Target, a YlxR family protein from Candidatus Fimimonas: MKNKIPQRMCVSCRNMFPKNQLVRLVATESGVKVDGTGKMSGRGVYLCKNRQCIQRAAKNKGFERAHGFAVTEQLQQELEKLIEK

Starting antibody Fv, with VH and VL each numbered sequentially: VH: DVQLQESGPSLVKPSQTLSLTCSVTGDSISRGVWSWIRKFPGNRLEYMGYVNFGGITYYNPSLKSRISITRDTSKNQYYLDLNSVTTEDTATYYCANLAMNYWGQGTLVTVSA VL: DIVLTQSPATLSVTPGNSVSLSCRASQSVLSFVHWYQQKSHESPRLLIKAFGVRASGIPSRFSGSGSGTDFTLSINSVETEDFGMYFCQQGLDDPFTFGGGTKLEIK

Co-folded model of the target and the binder:
Amino acid sequence: MKNKIPQRMCVSCRNMFPKNQLVRLVATESGVKVDGTGKMSGRGVYLCKNRQCIQRAAKNKGFERAHGFAVTEQLQQELEKLIEK
Amino acid sequence: DVQLQESGPSLVKPSQTLSLTCSVTGDSISRGVWSWIRKFPGNRLEYMGYVNFGGITYYNPSLKSRISITRDTSKNQYYLDLNSVTTEDTATYYCANLAMNYWGQGTLVTVSA
Amino acid sequence: DIVLTQSPATLSVTPGNSVSLSCRASQSVLSFVHWYQQKSHESPRLLIKAFGVRASGIPSRFSGSGSGTDFTLSINSVETEDFGMYFCQQGLDDPFTFGGGTKLEIK
């Protein structure tokens, strides 16, 4: 997409951001992965690079039911390493 | 734009099943998460539950034995069934998406003998 | 369930004045409080999303603030179209819960 970056909603805060400012999580056959390229196939959700949005994704009891995968403790730690101070 | 509209009876007798339809236009229900919310007399709102893009449901524990949410993707509709109603189920019922930025107009359902 | 307590229950105001509506959660909801307006015979309208971000089409006189357990909706220079009910809602965890509402009415 030349000159236009699509907007996506952060699943935790419901705010819209340019896609390149978000982290994409993708459910795969081998589990959930951080999609660093934006090119992975599968259903994905987007999160702000924000500790609270990541915490909400991990703490929300219904997240897996609503979105089809869980934000495990390991995945949460991986996501938090992506946060800039 | 996404539009939601509730339909169904306005009067239901105690012990019967309350059944409502939400018709969605402007988006496919197979791509989202779709909710039911109700507002009691006295302005108390209660989140009832949802159905997701894969047909998986969540029900508020306060209702879990009586509530069923289903969908028909070919009609782009989803449904609420609430069993064994009492007068305490009198409320305005709304459909909404999970983000609750799109709401239906609401339908008042009165439960009365 | 996370309980949200709104105060005051009713707030009388002369148009042109500013008001603040309170929402207090029984436990931390981080910044995940949303605000809705509901006028008579209308469905709820999303005003403010998490982090105090206005929803699309909401006038700048509406603002949200707070985190943790204490949240505020501020309306700067209330207009006659603003009278009605205001609800907060926590979006941290299931079941999502709403406050009991604040009625904003003309003084």

Nothing here is measured; all structures and effects on binding are computed predictions.

## Trial 1: VL L92Y

If the binder undergoes VL L92Y, its complex with the target is predicted to form more readily. Like leucine, this CDR-L3 tyrosine packs against target R56 and hydrogen-bonds through its backbone to target N60. The unchanged contacts do not explain the gain, although an aromatic ring may suit arginine's flat, charged group better. This variant becomes the current lead.

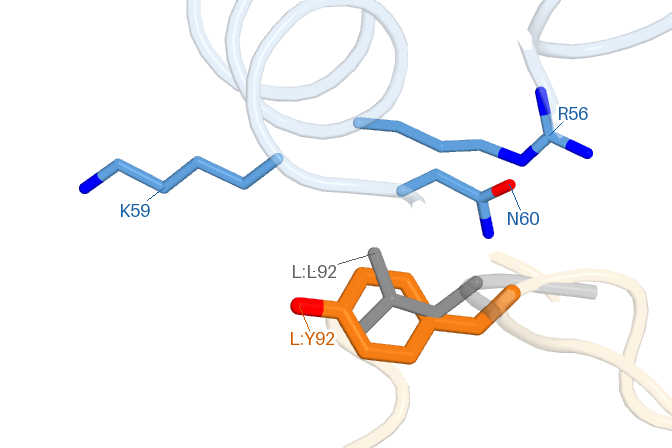
VL L92Y, with the old side chain gray, the new one orange, and target R56, K59 and N60 blue. Each close-up shows one of several predicted models, with close polar atoms joined by dashes; only those that persist from model to model count as bonds in the text.

## Trial 2: VH Y50K

Once VH Y50K is made, the binder is expected to grip the target far more loosely than the current lead does. The CDR-H2 tyrosine hydrogen-bonds to target R65 and the A66 backbone, and rests against A66. Lysine keeps no stable contact, plausibly because a flexible, positive side chain is a poor substitute for a ring beside an arginine.

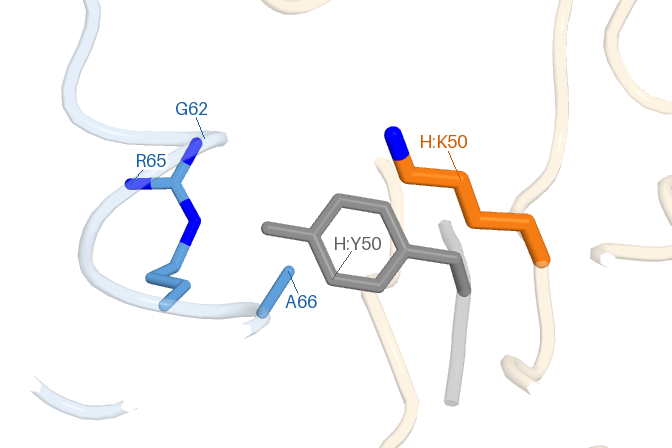
VH Y50K beside target G62, R65 and A66.

## Trial 3: VL Y92N

For the binder carrying VL Y92N, predicted association is disfavored relative to the current lead. Asparagine retains the backbone hydrogen bond to target N60 but loses the packing against target R56. Both leucine and tyrosine supply that packing, suggesting that side-chain surface matters here.

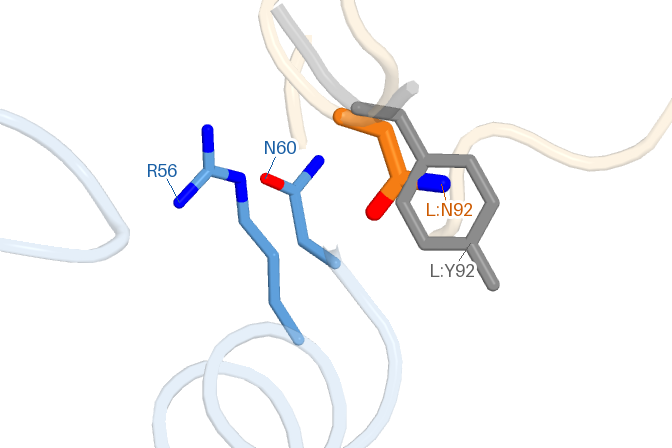
VL Y92N beside target R56 and N60.

## Trial 4: VH Y50F

The computed effect of VH Y50F is neutral for binding. Removing the hydroxyl eliminates both of this residue's hydrogen bonds, but the ring packs against target R65 and A66. Among nearby adjustments, VL D94 trades its salt bridge with target R65 for a hydrogen bond to the target K61 backbone. The hydroxyl appears dispensable, though the current lead keeps tyrosine.

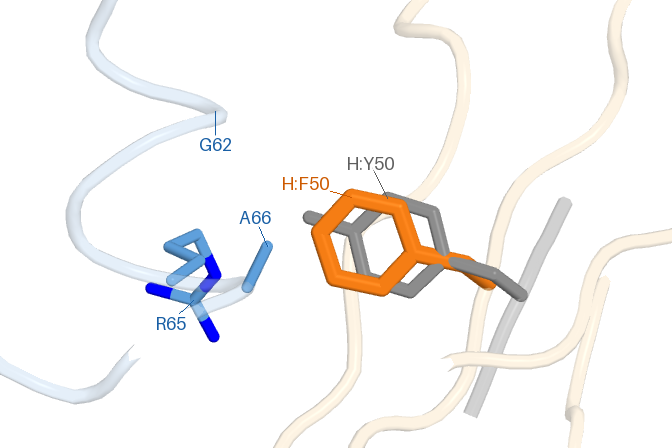
VH Y50F beside target G62, R65 and A66.

## Trial 5: VH T57S

As far as binding the target goes, VH T57S is predicted to be neutral. This CDR-H2 threonine only grazes target R65, and serine makes no persistent contact, so the missing methyl group probably has little to contribute. The replacement is not retained.

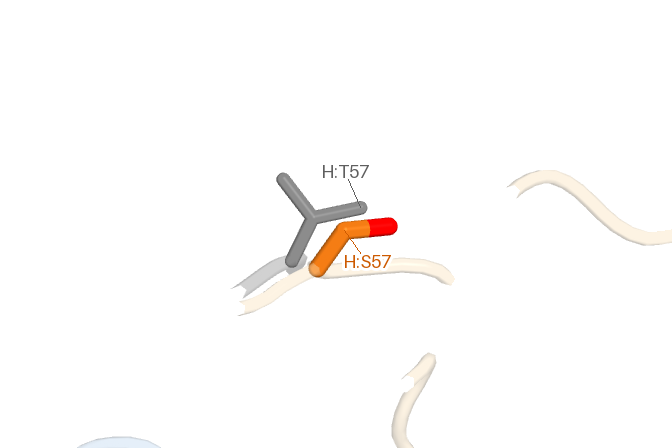
VH T57S, with no target residue near enough to draw.

## Trial 6: VH Y58F

With VH Y58F, affinity for the target is expected to stay about the same. Either ring at this CDR-H2 position lies against target R65, so the contact apparently needs no hydroxyl. The current lead is unchanged.

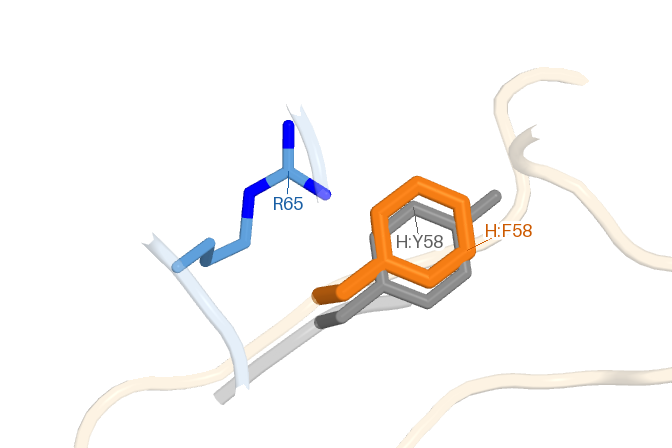
VH Y58F beside target R65.

## Trial 7: VH M100L

If the binder undergoes VH M100L, the complex is predicted to form about as readily as before. Methionine and leucine are both hydrophobic, and from this CDR-H3 position each only brushes target R14. Methionine stays in the current lead.

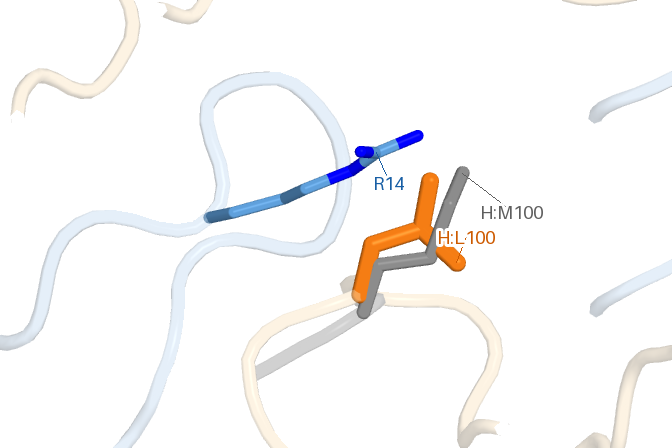
VH M100L beside target R14.

## Trial 8: VH Y58N

Once VH Y58N is made, the modelled grip is about as tight as that of the current lead. Asparagine gives up packing against target R65 and just reaches target G62, while VH Y50 and N52 also lose contacts. New ones may compensate: VH I56 packs against target R65, and VL Y92 and D93 hydrogen-bond to target R56 and K61, respectively. The replacement is not carried forward.

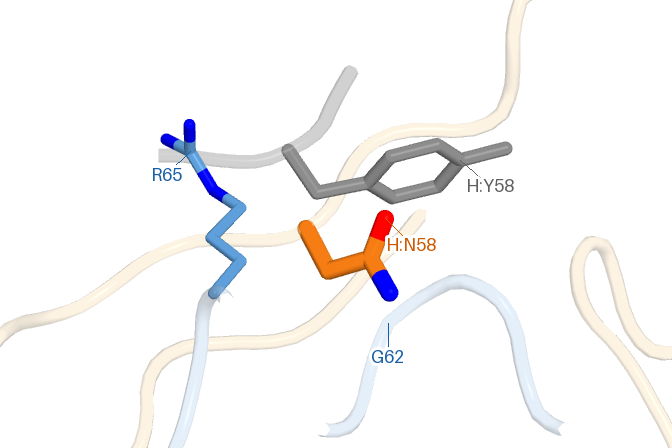
VH Y58N beside target G62 and R65.

## Trial 9: VH Y50H

For the binder carrying VH Y50H, computed association is disfavored relative to the current lead. Histidine still packs against target A66 but lacks tyrosine's hydrogen bonds, and VH N52 loses its bond to the target R65 backbone. Since phenylalanine is tolerated without a hydroxyl, the smaller, more polar ring is the likelier cause.

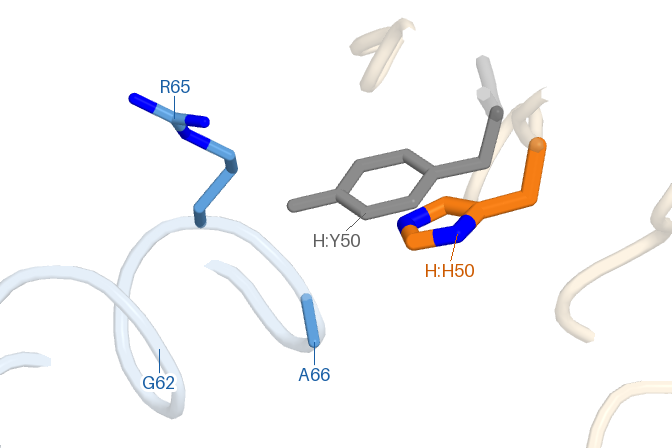
VH Y50H beside target G62, R65 and A66.

## Trial 10: VL F32Y/Y92Q

The predicted effect of VL F32Y/Y92Q is strongly unfavorable for binding, and the binder cannot be placed reliably. In the current lead, VL F32 of CDR-L1 nestles among target S12, C13, Q52, C53 and R56. An added hydroxyl may crowd that site, while glutamine at VL 92 removes a ring from target R56. Neither replacement can be blamed individually.

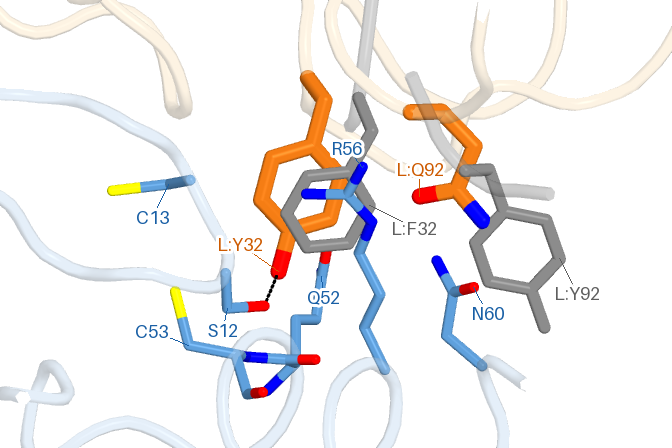
VL F32Y/Y92Q with target S12, C13, Q52, C53, R56 and N60.

## Trial 11: VH I56V/M100H

As far as predicted binding goes, VH I56V/M100H is beneficial. Valine in CDR-H2 skims target R65, as isoleucine does. Histidine in CDR-H3 exchanges methionine's marginal contact with target R14 for packing against target M9, which VH A99 relinquishes. The VL Y92 backbone also gains a hydrogen bond to target R56, while VL F32 loses contact with target S12. A ring against methionine is a plausible source of the gain, but the two replacements are not tested separately. Both enter the current lead.

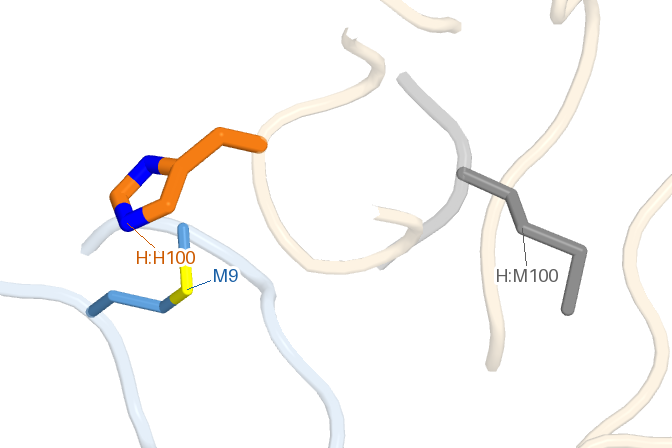
VH M100H beside target M9, with the old binder superimposed on the new pose.

## Trial 12: VL D94N

With VL D94N, predicted affinity falls sharply, and no dependable binding arrangement emerges. The CDR-L3 aspartate forms a salt bridge with target R65. Asparagine is similar in size but neutral, which points to a role for the negative charge.

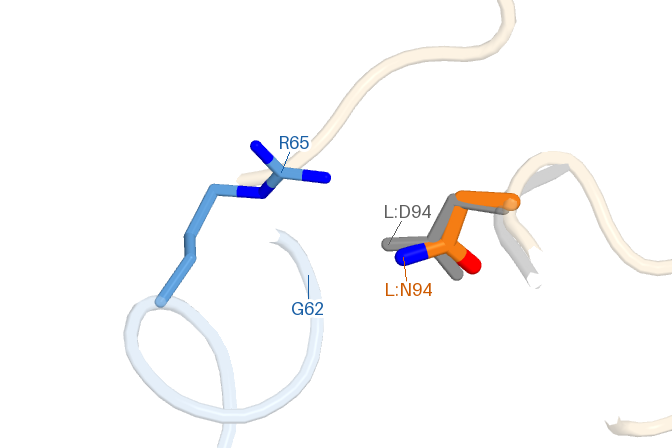
VL D94N overlaid on the earlier pose, with target G62 and R65.

## Trial 13: VH N52D/VL F51I

If the binder undergoes VH N52D/VL F51I, the complex is predicted to form far less readily, and its geometry is uncertain. VH N52 in CDR-H2 hydrogen-bonds to the backbone of target R65 and A66, and aspartate lacks its amide donor. VL F51 in CDR-L2 covers target C13, N50, Q52 and C53, a patch that isoleucine may fill poorly. Either change, or both, could be responsible.

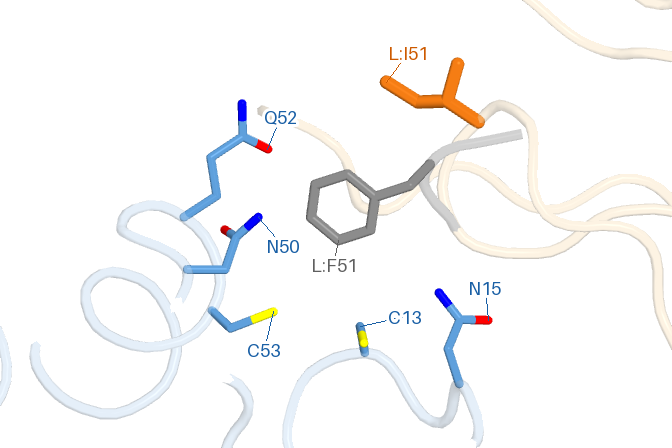
VL F51I overlaid on the earlier pose, with target C13, N15, N50, Q52 and C53.

## Trial 14: VL G91Q

Once VL G91Q is made, the binder is expected to grip about as tightly as the current lead does. This CDR-L3 position keeps its backbone hydrogen bond to target R56 and adds a side-chain bond to target R14. The cost of ordering and desolvating glutamine may cancel the benefit. Glycine is retained.

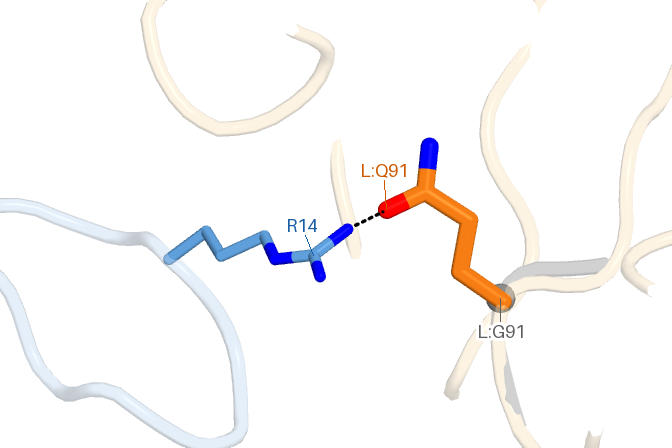
VL G91Q beside target R14.

## Trial 15: VH Y50H

For the binder carrying VH Y50H, now alongside VH V56 and H100, predicted association is strongly disfavored relative to the current lead. Histidine again keeps only the packing against target A66. Despite some new packing elsewhere, VL Y92 loses its backbone bonds to target R56 and N60, and VL F51 leaves target N50. This spread into VL may explain the larger penalty.

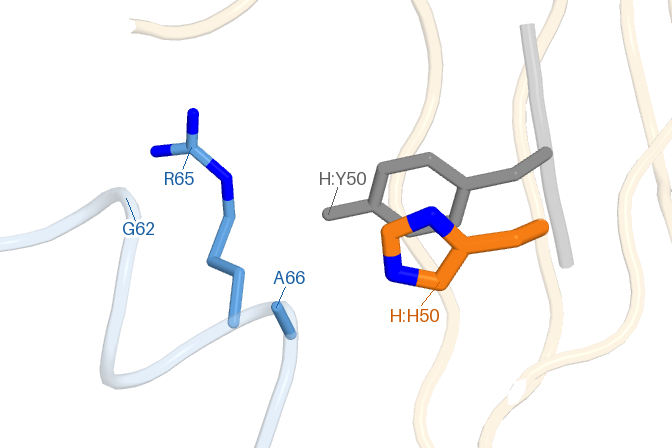
VH Y50H beside target G62, R65 and A66.

## Trial 16: VH A99E

The computed effect of VH A99E is favorable for binding. Alanine in CDR-H3 packs against target R14, whereas the longer glutamate hydrogen-bonds to target H67. Target R14 gains a bond from the VH L98 backbone and packing from VL H34. An acidic side chain may also suit this arginine-rich surface. The variant becomes the current lead.

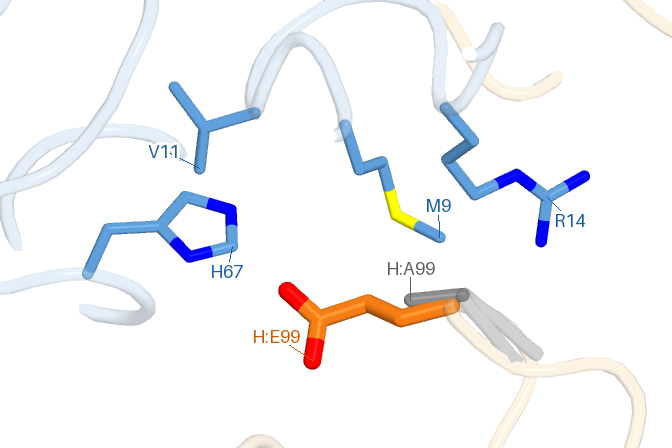
VH A99E with target M9, V11, R14 and H67.

## Trial 17: VL D94E

As far as binding the target goes, VL D94E is predicted to be highly detrimental, leaving no trustworthy model of the complex. Glutamate preserves the charge that pairs with target R65 but is one methylene longer. Charge alone therefore seems insufficient, and its placement probably matters too.

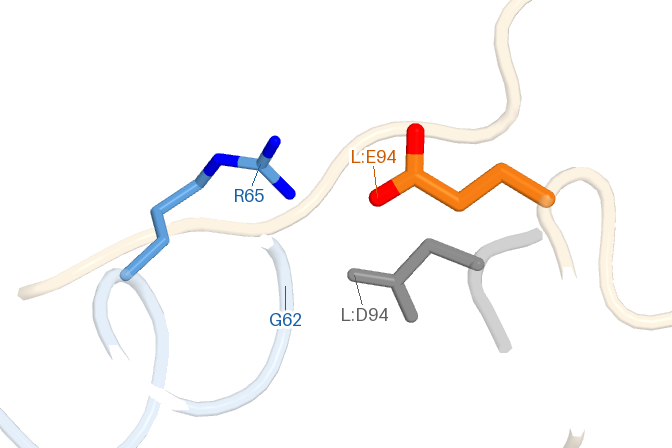
VL D94E overlaid on the earlier pose, with target G62 and R65.

## Trial 18: VL D94S

With VL D94S, affinity is expected to drop steeply, and the binder's position is again unresolved. Serine is short and polar but cannot form the salt bridge with target R65. All three replacements here suggest a need for aspartate itself. The bridge may not be the whole reason, since VH Y50F loses it without penalty while the aspartate finds another partner.

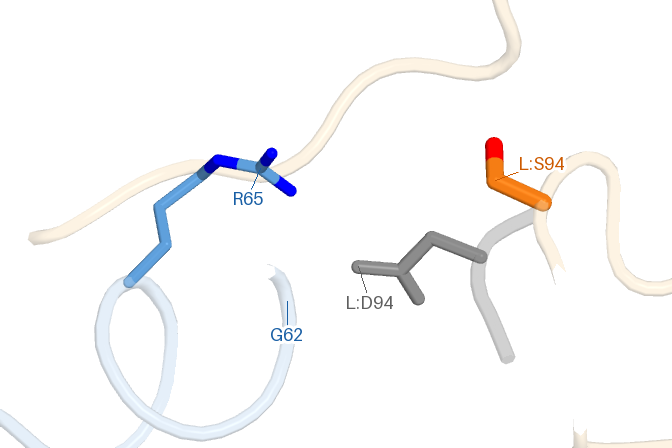
VL D94S overlaid on the earlier pose, with target G62 and R65.

## Final design and target preferences

The best design, from trial 16, carries VH I56V/A99E/M100H and VL L92Y: VH: DVQLQESGPSLVKPSQTLSLTCSVTGDSISRGVWSWIRKFPGNRLEYMGYVNFGGVTYYNPSLKSRISITRDTSKNQYYLDLNSVTTEDTATYYCANLEHNYWGQGTLVTVSA VL: DIVLTQSPATLSVTPGNSVSLSCRASQSVLSFVHWYQQKSHESPRLLIKAFGVRASGIPSRFSGSGSGTDFTLSINSVETEDFGMYFCQQGYDDPFTFGGGTKLEIK

It is predicted to bind far better than the starting design, and its interface is modelled with confidence.

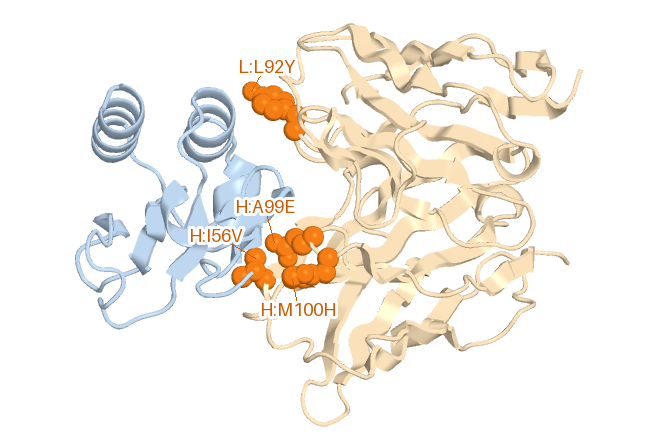
The final complex, with the target pale blue, the binder pale orange and side chains differing from the start as orange spheres.

Around target R65 and A66, the predictions favor tyrosine or phenylalanine at VH 50 and aspartate at VL 94. Against target R56, they favor tyrosine at VL 92 over leucine or asparagine. In CDR-H3, they favor glutamate at VH 99, reaching target H67, and histidine at VH 100 near target M9, the latter tested only together with VH V56.

The rings of VL F32 and F51 cover target C13, Q52 and C53, and the VH N52 amide engages the target backbone. These seem worth preserving, although the evidence comes from paired replacements. VH 57, VH 58 and VL 91 tolerate the replacements tried, without gain. The predictions argue against lysine or histidine at VH 50, and against changing either charge or length at VL 94.